The starting design is a 92-residue minibinder that lays its second and third helices against a mostly helical face of the target, a histidine kinase from unclassified Betaproteobacteria (possibly just one domain of it).

Target: MRIGEFCTRYVVQCERTATALEVAQLMRTSHVGDVIVIDQPNGKKLAAGIVTDRDLVVKVLAREVDPTAVTAADIMSGELITAGEANDAYETAELMRFRGVRRLPVVDEDGGLVGIVTLDDLLKVMGDELTILGRVMSRERFQEQRAIR

Starting design: NRRKRRLERRLEELAEELRKLLERARRRNRDHDDDDDDAGYYLSSSQIEEIIEIIEQAIELVKKGMLSERQIKFLLPLFSIAYDMLNNRHFQ

Predicted structure:
């Protein structure tokens, strides 16, 4: 179960130079709480950072900063936590828990943005496995009933 | 396997606590607009129902010894994340 196989390929993204206001507007129109900041030094989109709605509240609104005067690069987190597209789903769930995040940008070997993986993606994968096991349990009970007869 | 039994108990305990929190959230959402899942602080009604279903399946399977150690190790962090979200812990 490699996350590149089931991650969400559509990613809401912005350039480093997007203003905090533009990022907030993008969050509103796209119905997301996170925006991935990208670099495109040679036309390939590289994951450079992430801006969250909490960043906007804490770093812009609460500090009374003009949201047209600061950029995504100014307010994004200094450490970008990513998952590789070849990473195992189980390792990715543990990374989410350890780092306290519920979504991760998914990148290729070169840091190219592939998609985003969320808690919901991982829950769906596991839910499918539990459904299969539930069918095994139902067959086991049926066999037990026949043996008791 | 002593390690697997310990993991089974941890999963069952966490799943029961998470179910209690989700039942409260389910009742709260019955009286509110279900479209408000973009705030980052609430689980949508559909998310709550999905997680409850997974929890109930996991509890049944763990009590019958049908979960592998690998599956338990996968479920533990996922349920922990959901639990922390419902307790308003800091998540990104």
């Amino acid at each position: 179960m490699r996350i590149g196989e089931f991650c969400t390929r559509y990613v809401v993204q912005c350039e480093r130079t997007a203003t905090a206001l533009e990022v907030a507007q993008l969050m509103r129109t796209s119905h997301v709480g996170d925006v991935i900041v990208i670099d495109q030094p040679n036309g390939k989109k590289l994951a450079a950072g992430i801006v969250t709605d909490r960043d906007l509240v804490v770093k812009v609104l609460a500090r009374e900063v003009d949201p047209t005067a600061v950029t995504a690069a100014d307010i994004m987190s200094g450490e970008l936590i990513t998952a590789g597209e070849a990473n195992d789903a189980y390792e990715t769930a543990e990374l989410m828990r350890f780092r306290g995040v519920r979504r991760l940008p998914v990148v290729d070997e070169d840091g190219g943005l592939v998609g985003i993986v969320t808690l919901d993606d991982l829950l769906k994968v596991m839910g499918d496995e539990l459904t299969i096991l539930g069918r095994v349990m139902s067959r086991e009970r049926f066999q037990e009933q026949r043996a008791i007869r | 396997n002593r390690r697997k039994r310990r993991l089974e108990r941890r999963l069952e305990e966490l799943a029961e606590e998470l179910r209690k929190l989700l039942e409260r959230a389910r009742r709260r959402n019955r009286d509110h607009d279900d479209d408000d899942d973009d705030a980052g602080y609430y689980l949508s009604s559909s998310q709550i129902e999905e997680i409850i279903e997974i929890i109930e399946q996991a509890i049944e399977l763990v009590k019958k010894g049908m979960l592998s150690e690998r599956q338990i190790k996968f479920l533990l962090p996922l349920f922990s994340i959901a639990y922390d979200m419902l307790n308003n812990r800091h998540f990104q």

From binder helix 2, I51, I54 and L61 line up along the target stretch from L123 to M137. From helix 3, F74, P77, L78 and I81 cover a largely nonpolar patch that includes the target's A93, L119, L122 and M126. The binder's tail ends in F91 and Q92, which lie along the target's G100 to R102 loop. All structures and changes in binding described here come from computation, not experiment. Each mutant is built on, and compared with, the working design, which is the best one up to that point.

F74L is predicted to be tolerated, with no real change in binding. The phenylalanine in helix 3 touches the target's A89, A93, L122 and M126. Leucine keeps A89 and M126 and trades the others for Y90, which suggests that the site does not need an aromatic ring. The working design keeps F74.

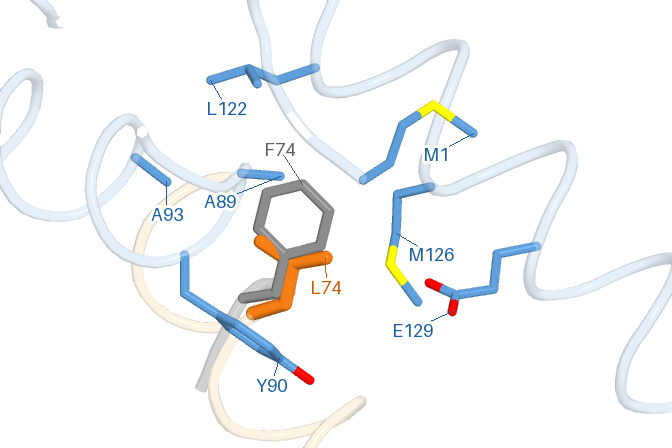
F74L among target A89, Y90, A93, L122 and M126, with the old side chain in gray, the new one in orange and target residues in blue. Only one of the repeated predictions is pictured each time, with dashes for its possible hydrogen bonds; the description keeps to bonds found in a majority of the models.

A58D+L61F+Q92M is predicted to impair binding severely, and the mutant has no reliable placement on the target. Beforehand, A58 grazes the target's L130, L61 rests against L130, L133 and M137, and Q92 makes backbone hydrogen bonds to G100 and R102. A charge or a bulky ring beside those nonpolar residues could be at fault, but the mutations cannot be separated.

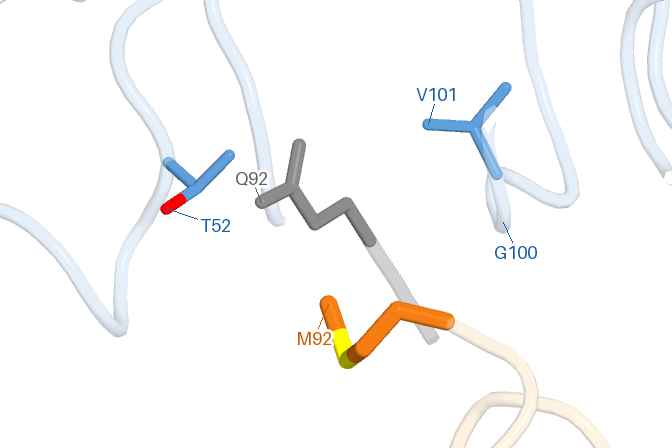
Q92M with target T52, G100 and V101.

I51A is predicted to be damaging. The isoleucine in helix 2 leans on the target's L123, and with alanine the binding arrangement becomes uncertain. A methyl group is probably too short to maintain that hydrophobic contact.

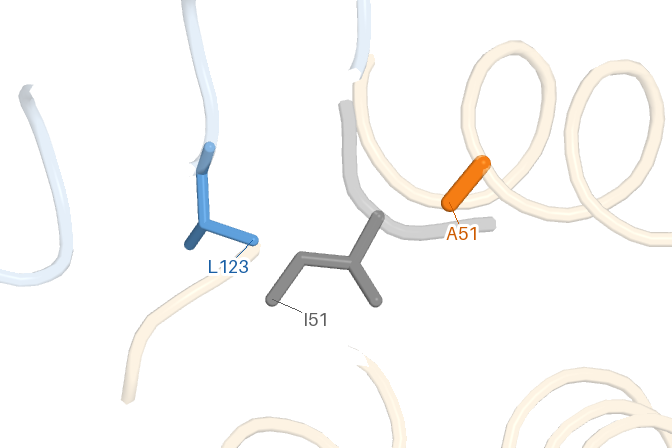
I51A with target L123.

For A58V, the prediction is impaired binding. The alanine only brushes the target's L130, and the valine mutant finds no dependable position, so contacts offer no explanation. One possibility is that a side chain branched at its first carbon sits poorly at this point in helix 2.

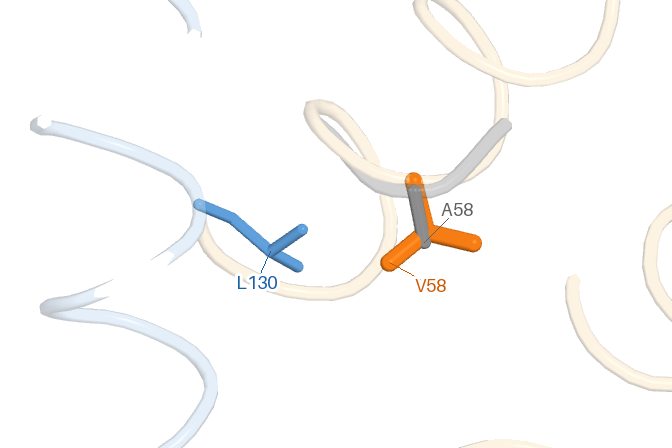
A58V with target L130.

E50K is predicted to be highly advantageous. The glutamate has no lasting contact with the target, whereas the lysine lies against L123. Elsewhere, binder L78 gains the target's M126 and binder F91 gains R102. Lysine's long hydrocarbon stem probably extends the cover over L123 while leaving its charge in water, and removing an acid in the vicinity of the target's D120 may also help. E50K enters the working design.

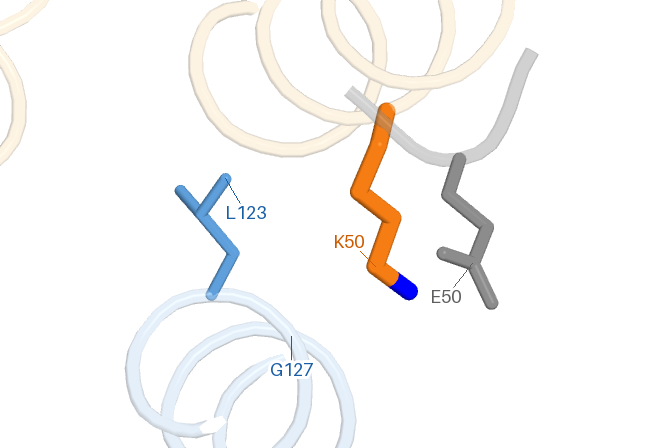
E50K with target L123 and G127.

Q71Y+M85S+Q92N is predicted to be very damaging. Where Q71 only skims the target, tyrosine hydrogen-bonds to Y90 and E129 and touches Y90 and L130. N92 preserves the tail's backbone bonds, but S85 gives up the methionine's contact with target R102. Binder L43 picks up L119, while binder K73 loses Y90 and F74 loses A89 and A93. The tyrosine may make its contacts at its neighbours' expense, though no single mutation can be blamed.

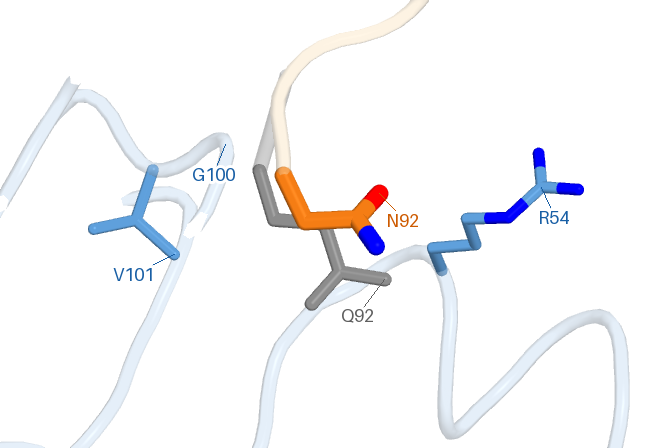
Q92N with target R54, G100 and V101.

L78F is predicted to impair binding sharply. The leucine nestles among the target's A93, L122 and M126, in the middle of the nonpolar patch, and the phenylalanine mutant cannot be placed with confidence. The site seems to select for shape as well as hydrophobicity, leaving too little room for a rigid ring.

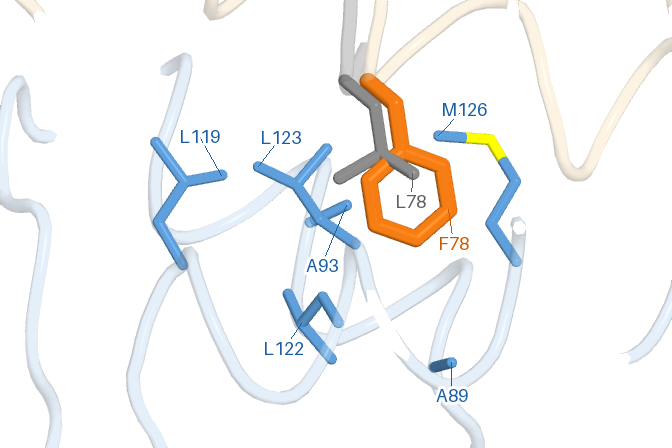
L78F among target A93, L119, L122, L123 and M126.

With Y41L+A58Q+L67M, the predicted damage is large and no convincing complex forms. The original residues all touch the target only lightly: Y41 at R54, A58 at L130, and L67 at L130 and L133. Such faint contacts do not account for the loss, which might instead reflect a disturbance of the binder's own shape.

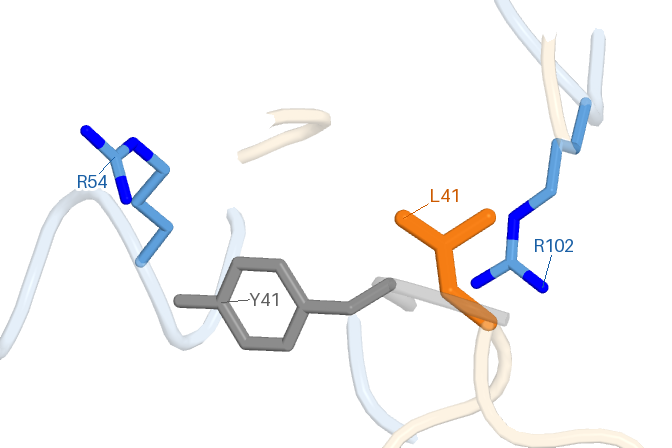
Y41L, overlaid on the working design's pose, with target R54 and R102.

H90R is predicted to be tolerated, leaving binding much as it was. The histidine in the binder's tail just reaches the target's G100, while the arginine comes near the target's R54. That pairing of positive charges offers no attraction, but a flexible tail may soften any penalty. The mutation is not kept.

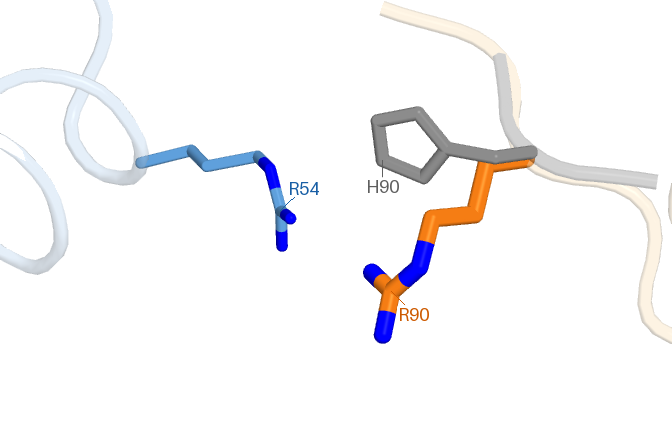
H90R with target R54.

E69I+F74M+F91Y is predicted to improve binding. Position 69 makes no persistent contact as either residue. M74 holds the target's A89 and M126 and exchanges A93 and L122 for Y90, as leucine does there. Y91 retains the phenylalanine's contacts with target G100, V101 and R102 and adds R97. The gain could come from a flexible methionine, the tyrosine's longer reach or the removal of an acid, so the credit belongs to the set. All three join the working design.

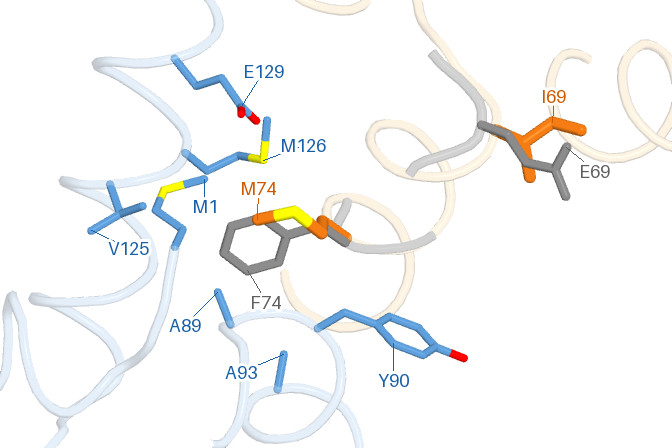
F74M and E69I with target A89, Y90, A93, M126 and E129.

R70A+L75V+Y91D is predicted to be severely damaging, leaving the binder without a well-defined position. In the working design, R70 forms a salt bridge with the target's E129, L75 covers M126 and L130, and Y91 spreads over R97 and the G100 to R102 loop. The mutant removes the charge partner, shortens the leucine and replaces the ring with a small acid, any of which could be costly.

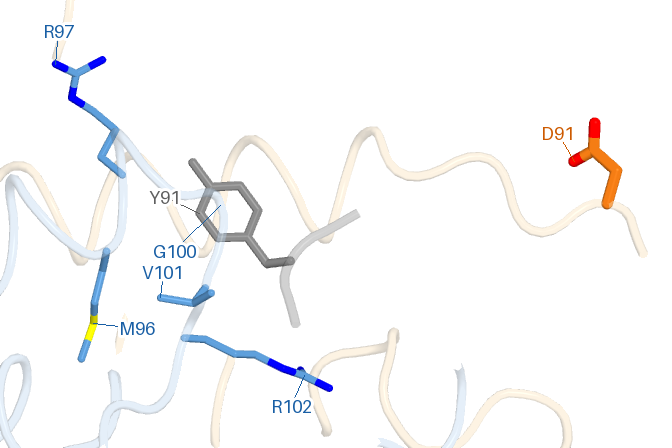
Y91D, overlaid on the working design's pose, with target R97, G100, V101 and R102.

For L78E, binding is predicted to be greatly impaired, and the mutant does not settle on the target. Glutamate would bury a charge where leucine meets the target's A93, L122 and M126. Taken with L78F, this suggests that the position needs a side chain that is both nonpolar and close to leucine in shape.

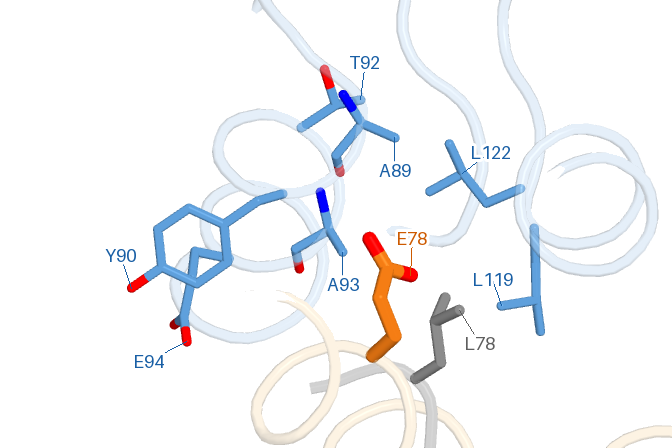
L78E, overlaid on the working design's pose, with target A89, A93, L119 and L122.

L67I is predicted to be strongly damaging. The leucine, in the loop between helices 2 and 3, grazes the target's L130 and L133, and isoleucine grazes only L130. The larger changes lie further along the binder: R70 loses its salt bridge to target E129, K73 loses Y90 and M74 loses M126. Moving the branch point probably shifts the loop and, with it, the start of helix 3.

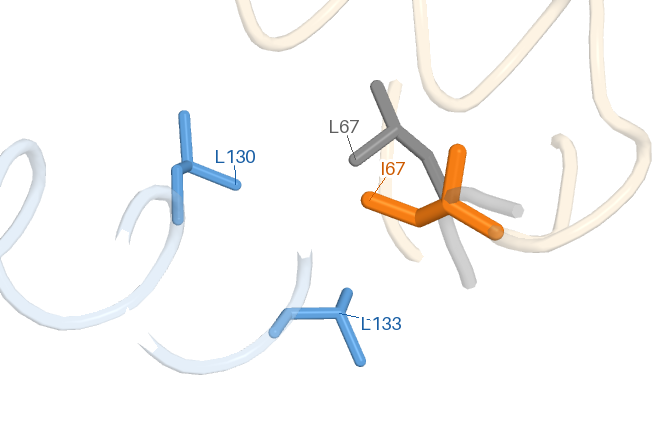
L67I with target L130 and L133.

M66E is predicted to be tolerated, with binding about level. The methionine, in the same loop, touches the target's L133 and M137. Glutamate keeps M137, lets go of L133 and forms a salt bridge with R141. At this edge of the interface, the new charge pair appears to offset the lost nonpolar contact. M66 stays.

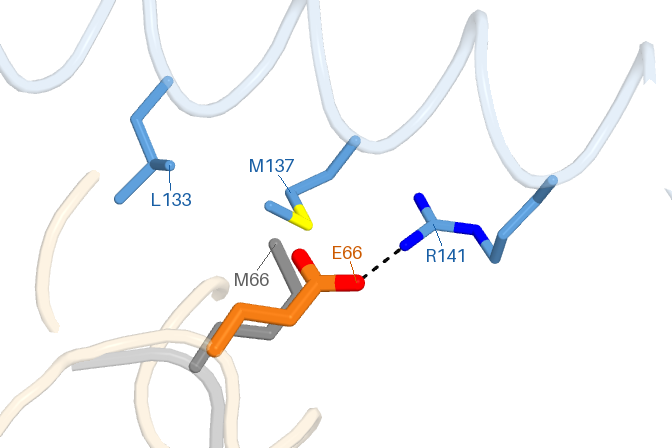
M66E with target L133, M137 and R141.

A58L+M66F+Y91T is predicted to impair binding heavily, and no trustworthy arrangement emerges. It enlarges the side chains beside the target's L130 and its L133 and M137, and takes the ring away from the G100 to R102 loop. Losing the aromatic at binder position 91 is a plausible cause, as in the Y91D combination, but neither mutant isolates it.

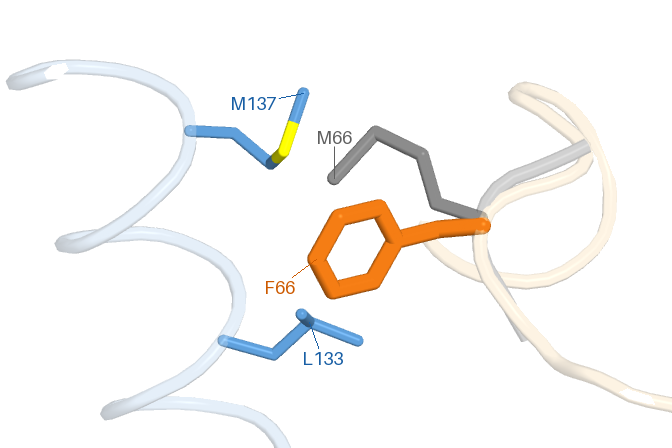
M66F, overlaid on the working design's pose, with target L133 and M137.

P77V is predicted to be advantageous. The proline contacts the target's A93 and E94, and valine keeps both and adds Y90. Nearby, binder M74 gains A93, L78 exchanges A93 for L123, I81 loses M96, and D84 forms a salt bridge with the target's R97. Replacing proline restores a backbone hydrogen-bond donor within helix 3, which may let the helix lie better along the target. P77V is carried into the working design.

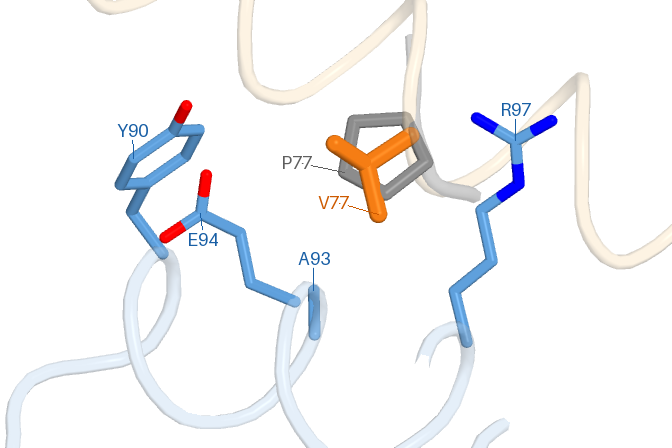
P77V with target Y90, A93, E94 and R97.

A58M is predicted to be tolerated, with no clear gain or loss. Like alanine, methionine only brushes the target's L130, and binder L78 loses its contact with L123. Since this longer residue fits, size alone is unlikely to explain the A58V result, and a flexible, unbranched chain may simply be easier to accommodate. A58 is retained.

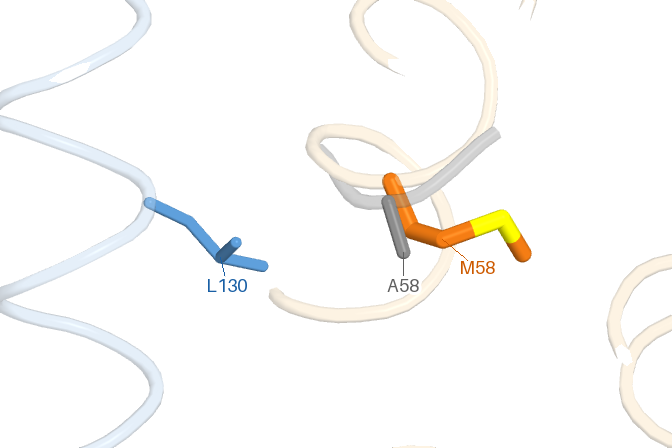
A58M with target L130.

The best design overall carries E50K+E69I+F74M+P77V+F91Y. It is predicted to bind far better than the starting design, with a confidently modelled interface.

Final design: NRRKRRLERRLEELAEELRKLLERARRRNRDHDDDDDDAGYYLSSSQIEKIIEIIEQAIELVKKGMLSIRQIKMLLVLFSIAYDMLNNRHYQ

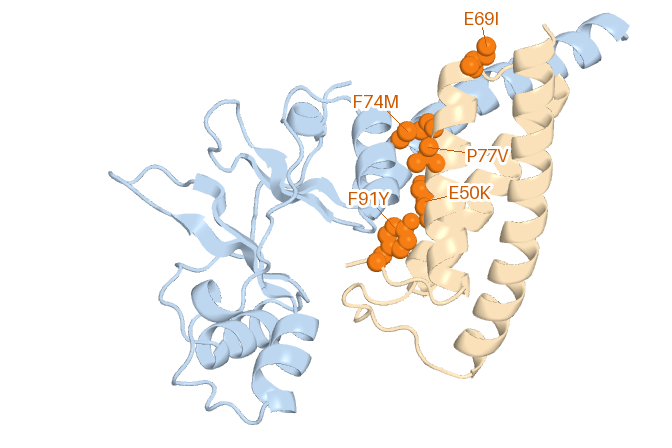
The final complex, with the target in pale blue, the binder in pale orange and side chains that differ from the start as orange spheres.

The predictions favor a binder that covers this target's nonpolar helical face with closely fitted aliphatic side chains. At the centre, binder L78 meets the target's L122, L123 and M126, flanked by M74 and L75, with valine preferred to proline at 77 against Y90, A93 and E94. On helix 2, the target's L123 wants isoleucine rather than alanine at 51 and lysine rather than glutamate at 50, while I54 and L61 continue the cover toward M137. Leucine is favored at 67 despite its slight direct contact.

Polar groups belong around the rim, where the final model pairs binder Q47 with target D120, Q57 with T131, R70 with D88, Q71 with E129 and D84 with R97. The tail holds the target's G100 to R102 loop through the backbone of Q92 and an aromatic at 91, whose importance is suggested only by combined mutants. Positions 66 and 90 allow some freedom, and 74 accepts several nonpolar residues. The predictions advise against a ring or an acid at 78, shortening I51, and placing valine at 58 or isoleucine at 67.